Target, a DUF3237 domain-containing protein from Sphingomonadales: MTASSPAAPSAPHLTTVFSAMIEVGAPIELGVIDGGRERFIPILGGTISGPRLTGIVLCAGGDWQTVRTDGRTELLARYFLKAADGTVIAIENPGMRVAVPEVIDRMALGEEVAAAQYYSGGSPRFRVTDGPHDWLRKRVFMARGVRRPDSLTIEFYTID

Starting binder, a nanobody: QVQLQESGGGLVQPGGSLRLSCAASGSISSIRFMGWYRQVPGKERELVATIFRSGNINFADSARGRFTISRGNAKNTVYLQMNNLKPEDTAVYYCWSVPNTVDQEMTWGQGTQVTVSS

Predicted starting complex, target first:
């Protein structure tokens, strides 16, 4: 006979909430700083397709990257979205891309690399005023990106 | 400032096709990208397709495979070719553009009605 005890949480699911296609500019190379190769990837704008958010990516901000010798690229992207109703949303997306160093070098030279050759993940956070988009402040999100030489497609997921 | 004029909407049977056009005028050299949204009454607008100055194209999942987007030779006209239309494609279709300016304010056309019914 079991006593009444709290049930364990069920396993989480990832639910796609929107995707973005983002054009990016040429890297601004900072060089080796504190043992990592630092660079900045400008964001030139983009568009967002639902199901829960539609709008644009503003031409502002970018991705600060640190390339490590063990095949990790540490990512910190900060930029802005504008929903179709005009609401501006700030995003901060720390993440990581991991591949063998030879694949990382090929990507840095502008070569398109199959998504299966690298790991990509991020944990974005959003800032937005109260209103129809404030659900973005009330959940934990994950992201996965596919990088091309001049663009990036990111899918955004919530944990449910 | 940019003005957008849509045309090409209308009534079509399921399985049919329509081609929407959007002509831009005014400060068109400042346009970063153009595209199409649609709105069903009582629902929020949703993206259909976008074409960037670079030629890159983005589609919503609902449009992928059935719709194509293209730009005219003079690059001031954008076309949306809609094939294999379904009743759920019934909506007002809006052309829109985003300028290459600091404020990046969206510009919208007046809309053109597409109705898919037998």
């Amino acid at each position: 006979m079991t006593a009444s005890s709290p049930a364990a949480p069920s396993a989480p699911h990832l639910t796609t909430v929107f995707s973005a296609m983002i054009e990016v500019g040429a890297p601004i190379e900072l060089g080796v700083i504190d043992g990592g190769r630092e660079r900045f990837i400008p964001i030139l704008g983009g568009t967002i397709s639902g199901p829960r958010l539609t709008g644009i990516v503003l031409c502002a901000g970018g991705d600060w990257q640190t390339v490590r010798t063990d095949g990790r690229t540490e990512l910190l992207a900060r930029y802005f979205l504008k929903a179709a109703d005009g609401t501006v949303i700030a995003i901060e997306n720390p993440g990581m891309r991991v591949a063998v160093p030879e694949v990382i070098d090929r990507m840095a030279l502008g070569e398109e690399v199959a998504a299966a050759q690298y790991y990509s993940g991020g944990s974005p956070r959003f800032r937005v005023t109260d209103g129809p988009h404030d659900w973005l402040r009330k959940r934990v999100f994950m992201a996965r990106g596919v990088r091309r030489p001049d663009s990036l497609t990111i899918e955004f997921y919530t944990i449910d | 400032q940019v003005q957008l004029q849509e045309s090409g909407g209308g009534l079509v049977q399921p399985g049919g096709s329509l081609r929407l056009s959007c002509a831009a005028s005014g400060s068109i050299s400042s346009i970063r990208f153009m595209g199409w949204y649609r709105q069903v009454p009582g629902k929020e607008r949703e993206l259909v397709a976008t074409i960037f100055r670079s030629g890159n194209i983005n589609f919503a999942d609902s449009a992928r495979g059935r719709f194509t987007i293209s730009r005219g030779n003079a690059k001031n006209t954008v076309y949306l070719q809609m094939n294999n239309l379904k009743p759920e494609d019934t909506a007002v279709y809006y052309c829109w553009s985003v300028p290459n300016t600091v404020d990046q304010e969206m510009t919208w056309g007046q809309g053109t009605q597409v109705t898919v019914s037998s």

The site spans target strands carrying M21, E23, G46, T47, I56 and K82, plus loop residues such as C59. The binder's CDR2 lies near M21 and E23, and its CDR3 near I56 and K82. Numbering is sequential along each chain, not by an antibody scheme.

All structures and binding outcomes here are computed predictions, and none comes from an experiment. Each variant alters the incumbent, the best design so far.

## Positions 32 and 105

R32 in CDR1 grazes target L44 and C59, while E105 in CDR3 forms a salt bridge with target K82. Is R32→Y + E105→W predicted to be better, worse or a tie?

A tie. Y32 hydrogen-bonds to target E23 and packs against E23 and G45, while W105 only brushes K82. Gain and loss may cancel.

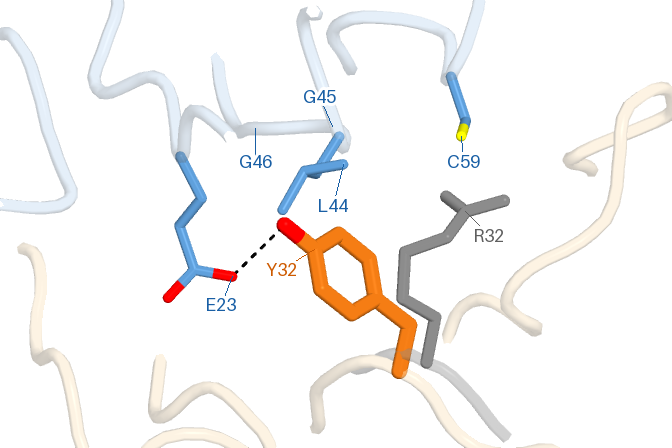
R32→Y near target E23, L44 and G45, with the old side chain gray, the new one orange and target residues blue. Throughout, dashed lines are the polar contacts of just the one model drawn; the discussion ignores those that don't recur across predictions.

## Position 50

T50 in CDR2 rests against target T47. Is T50→L expected to bind less well than the incumbent?

Yes, far weaker binding is predicted. No reliable complex emerges, perhaps because the larger, nonpolar leucine crowds T47.

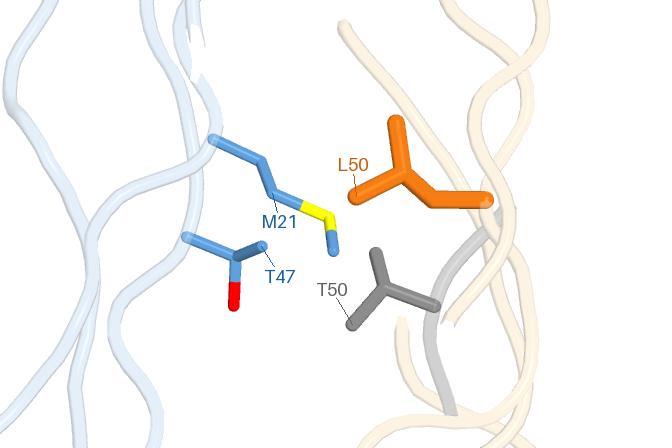
T50→L beside target M21 and T47.

## Positions 33 and 52

F33 in CDR1 covers target G46, T47 and I56, and F52 in CDR2 lies against E23 and G46. Is F33→L + F52→Y expected to bind better, worse or the same?

Worse. Y52 adds hydrogen bonds to target T47 and the M21 backbone, but L33 hardly reaches the old ring's partners. Lost packing may outweigh the new bonds, though neither substitution is tested alone.

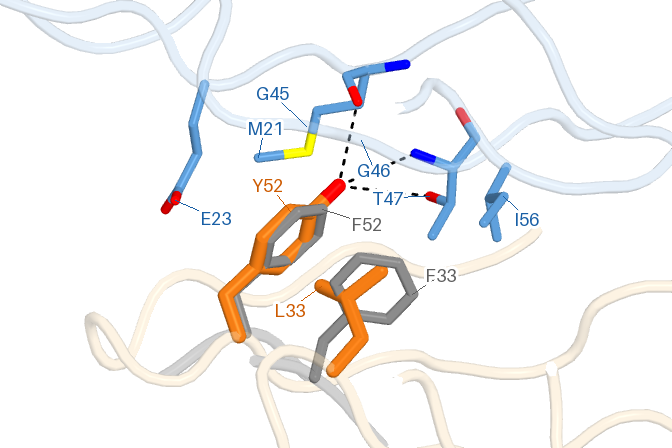
F33→L + F52→Y near target M21, E23, G46, T47 and I56.

## Positions 52 and 96

F52 contacts target E23 and G46, while W96 in CDR3 packs against T47 and I56. Which prediction fits F52→N + W96→I: better, worse or tie?

Worse, by far, with no dependable pose. Two rings leave the interface together, so this variant cannot separate their effects.

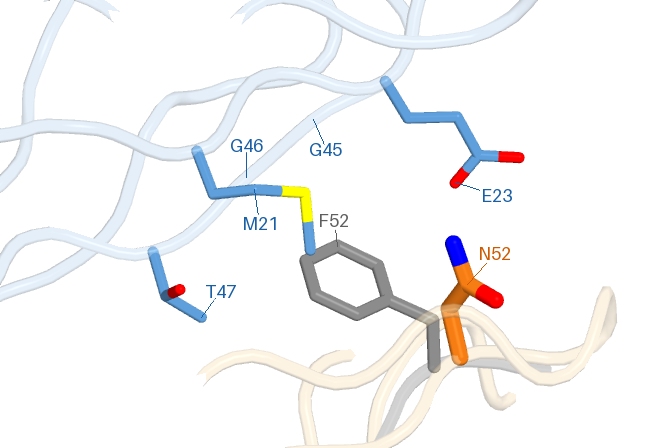
F52→N near target M21, E23 and G46.

## Positions 56 and 57

In CDR2, N56 packs against target M21 and hydrogen-bonds to E23, while I57 skims M21. Is N56→G + I57→V predicted to bind less well than the incumbent?

Yes, much weaker binding is expected, and the placement is uncertain. Losing the asparagine's contacts is a plausible cause, but the valine may contribute.

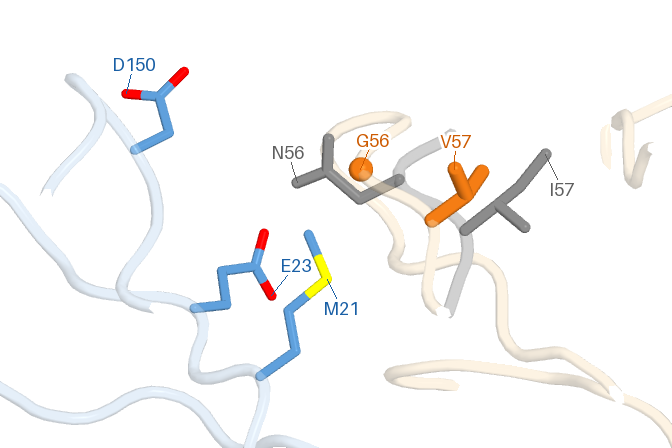
N56→G + I57→V near target M21, E23 and D150.

## Position 96

W96 lies against target T47 and I56. Is W96→Y better, worse or the same for predicted binding?

Better, and it becomes the incumbent. Y96 only grazes those residues, binder F52 gains packing on target M21, and binder M106 loses it on K82 and A84. These contacts do not clearly explain the gain.

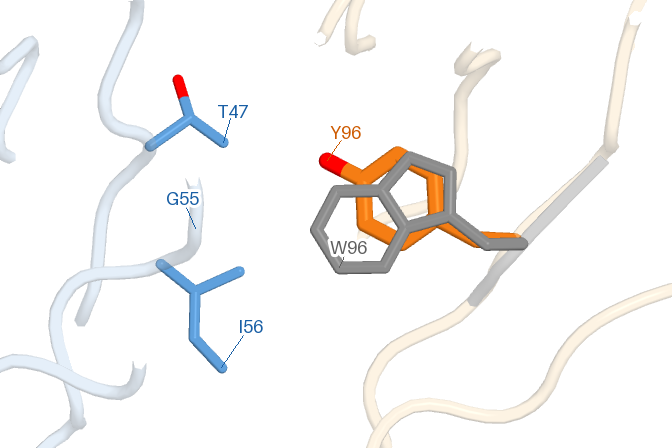
W96→Y beside target T47, G55 and I56.

## Positions 32 and 50

R32 now packs against target C59, and T50 against T47. Does the prediction make R32→K + T50→I better, worse or a tie?

Far worse, without a credible pose. The lysine is not tested alone, but the echo of T50→L suggests that position 50 tolerates larger hydrophobic side chains poorly.

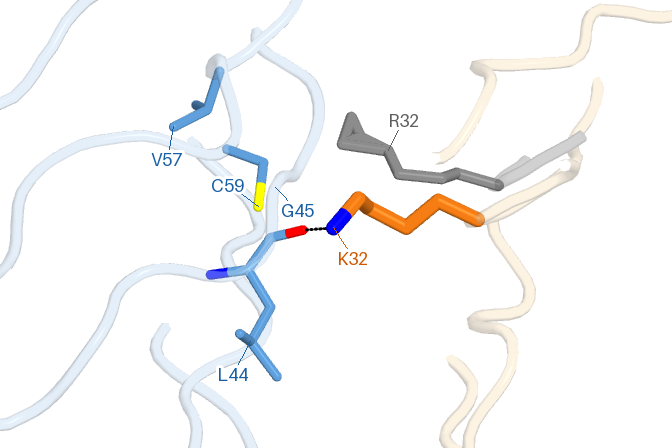
R32→K near target L44, G45 and C59.

## Position 54

S54 in CDR2 hydrogen-bonds to target E23. Is S54→K expected to bind less well than the incumbent?

Yes, weaker binding is predicted. K54 only brushes target E23, V24, L44 and D150. Despite the acids nearby it forms no salt bridge, so the serine's bond seems to go unreplaced here.

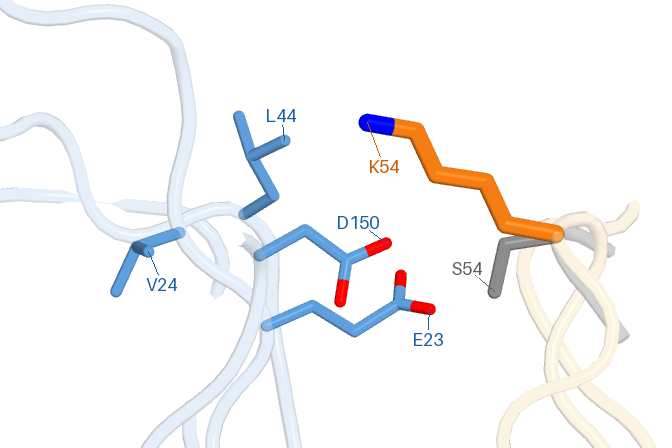
S54→K near target E23, V24, L44 and D150.

## Position 52

F52 packs against target M21, E23 and G46. Is F52→G expected to bind better, worse or the same?

Much worse. G52 scarcely touches E23. Binder R32 gains a salt bridge to E23 and packing on L44, and binder F33 trades target I56 for M21. These shifts apparently cannot make up for having no side chain at 52.

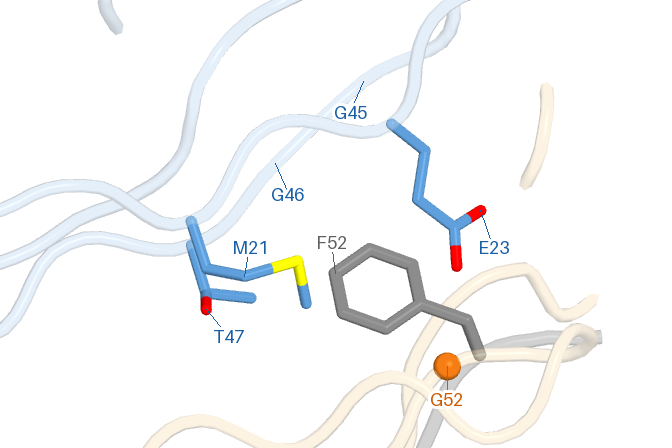
F52→G near target M21, E23 and G46.

## Position 52 again

The incumbent's F52 still covers target M21, E23 and G46. Is F52→N alone predicted to be better, worse or a tie?

Far worse, with no trustworthy complex. Asparagine may neither reproduce the ring's packing nor place its amide usefully, and it could account for the earlier F52→N + W96→I result.

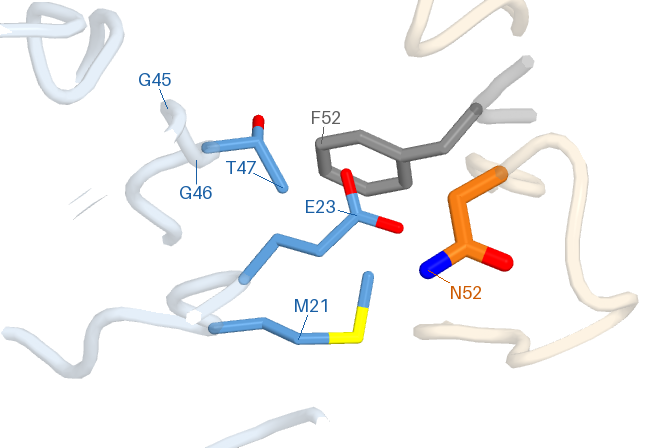
F52→N beside target M21, E23, G46 and T47.

## Positions 54 and 57

S54 bonds to target E23, and I57 lightly touches M21. Is S54→G + I57→L predicted to bind less well?

Yes, weaker binding is expected. G54 loses the hydrogen bond, while L57 stays as peripheral as isoleucine. The lost bond is the likelier cause, as with S54→K.

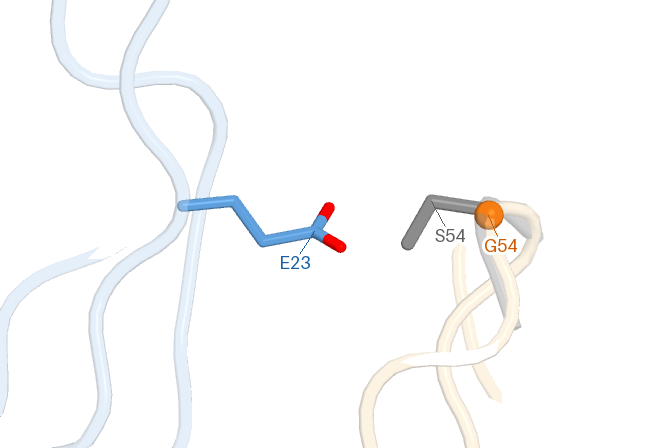
S54→G beside target E23.

## Positions 57 and 104

I57 skims target M21, while Q104 in CDR3 packs against L58 and C59 and hydrogen-bonds to the C59 backbone. Is I57→L + Q104→P better, worse or the same for predicted binding?

Better, and both substitutions join the incumbent. L57 still barely meets M21. P104 packs against target I56, and its backbone bonds to K82, while binder D103 loses its backbone bond to K82. Binder R32 gains a salt bridge to target E23 and packing on L44, and F33 gains packing on G46. Proline may steady CDR3, though its contribution is not isolated.

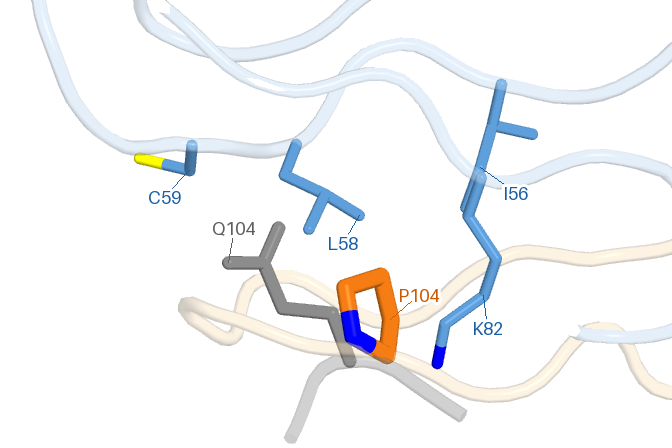
Q104→P near target I56, L58, C59 and K82.

## Positions 52 and 54

F52 now contacts target M21, E23, G46 and T47, and S54 bonds to E23. Which prediction fits F52→S + S54→K: better, worse or tie?

Better, and the pair is carried forward. S52 hydrogen-bonds to E23, while K54 makes only glancing contacts. Binder F33 leaves target I56 and spreads onto M21, E23 and G45.

Plausibly, S52 takes over the bond S54 supplied while F33 covers the vacated surface. Glycine lacks that hydroxyl, and asparagine has a different reach. The background has also changed since those variants, so serine cannot take sole credit.

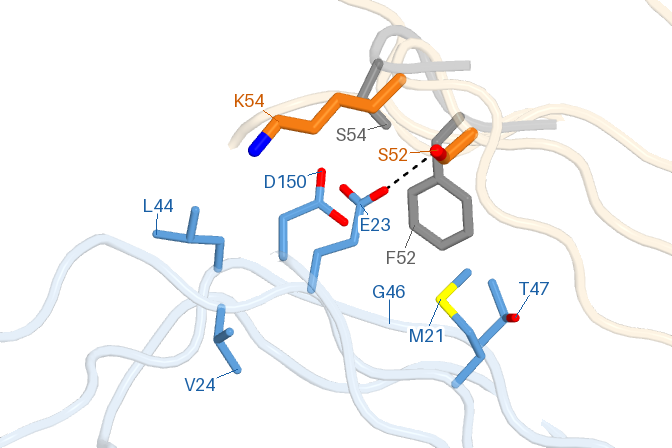
F52→S + S54→K near target M21, E23, L44 and D150.

## Positions 103 and 104

In CDR3, D103 now forms a salt bridge with target K82, while P104 packs against I56 and bonds to K82 through its backbone. Is D103→N + P104→N expected to bind less well than the incumbent?

Yes, weaker binding is predicted. Neutral N103 hardly touches K82. N104 makes glutamine's former contacts with target L58 and C59, and binder V102 loses its backbone bond to C59. Lost charge, a looser loop or both could be responsible.

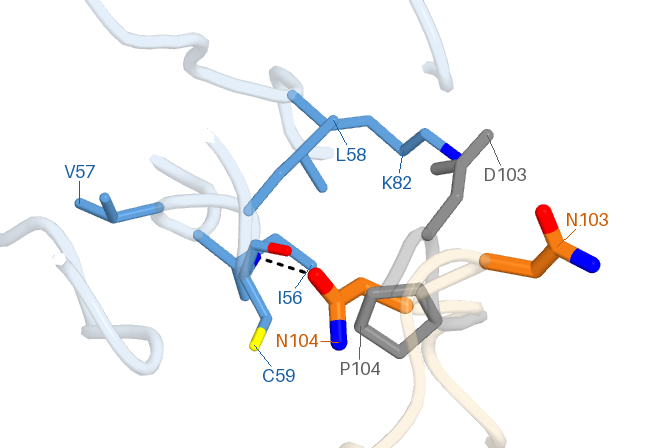
D103→N + P104→N near target I56, L58, C59 and K82.

## Positions 96 and 101

In CDR3, Y96 grazes target T47, and T101 grazes C59. Is Y96→W + T101→S expected to bind better, worse or the same?

About the same, so the incumbent stays. W96 packs against T47 and I56 again, and S101 remains marginal. Binder T50 gains a hydrogen bond to T47 and M106 gains packing on target G55 and A84, but F33 loses M21. The added contacts bring no clear predicted benefit.

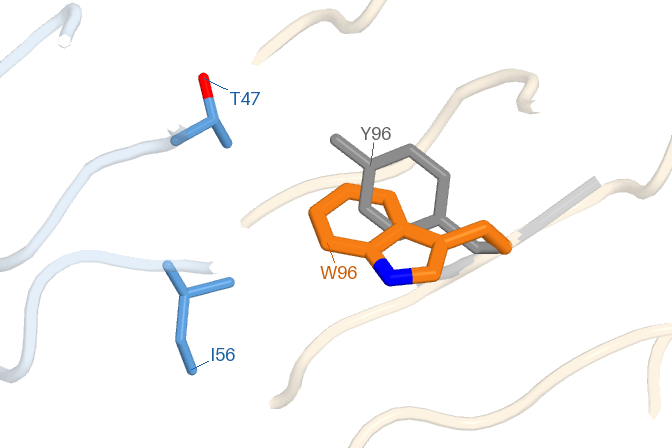
Y96→W beside target T47 and I56.

## The resulting design

The best design carries F52→S + S54→K + I57→L + W96→Y + Q104→P. Its modelled interface is confident, and its predicted binding is far better than the starting binder's.

Final sequence: QVQLQESGGGLVQPGGSLRLSCAASGSISSIRFMGWYRQVPGKERELVATISRKGNLNFADSARGRFTISRGNAKNTVYLQMNNLKPEDTAVYYCYSVPNTVDPEMTWGQGTQVTVSS

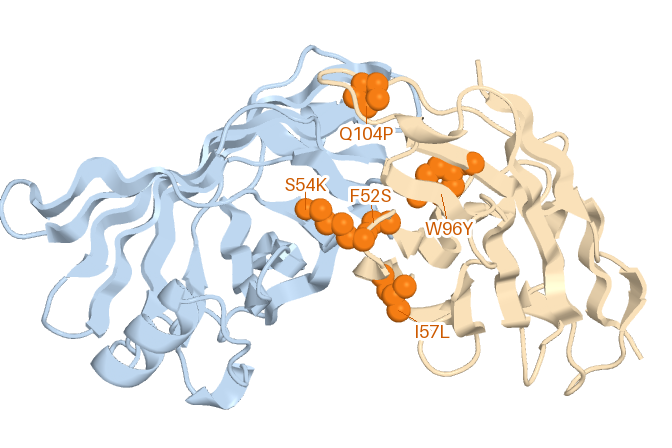
The whole final complex, with the target pale blue, the binder pale orange and side chains that differ from the start as orange spheres.

## What does this target want from a binder?

The predictions favor polar partners around target E23, supplied by a salt bridge from binder R32 and hydrogen bonds from S52 and N56. Beside them, they favor an aromatic ring at binder 33 over the strand surface of M21, G45, G46 and T47, where the glycines leave room for a flat side chain.

Target T47 suits modest polar neighbors, binder T50 and N58. Target I56 takes hydrophobic packing from binder V98, P104 and M106, and the acidic binder D103 pairs with target K82. In the framework, Y37 and L47 meet target T54 and S49, though neither is varied.

The predictions disfavor larger hydrophobic side chains at binder 50, glycine or asparagine at 52, and giving up the serine bond at 54 without a replacement. Variants that shrink F33, remove the N56 side chain or replace D103 and P104 also fare worse, though each involves paired substitutions. Context matters: K54 lowers predicted binding alone, yet belongs to the best design alongside S52.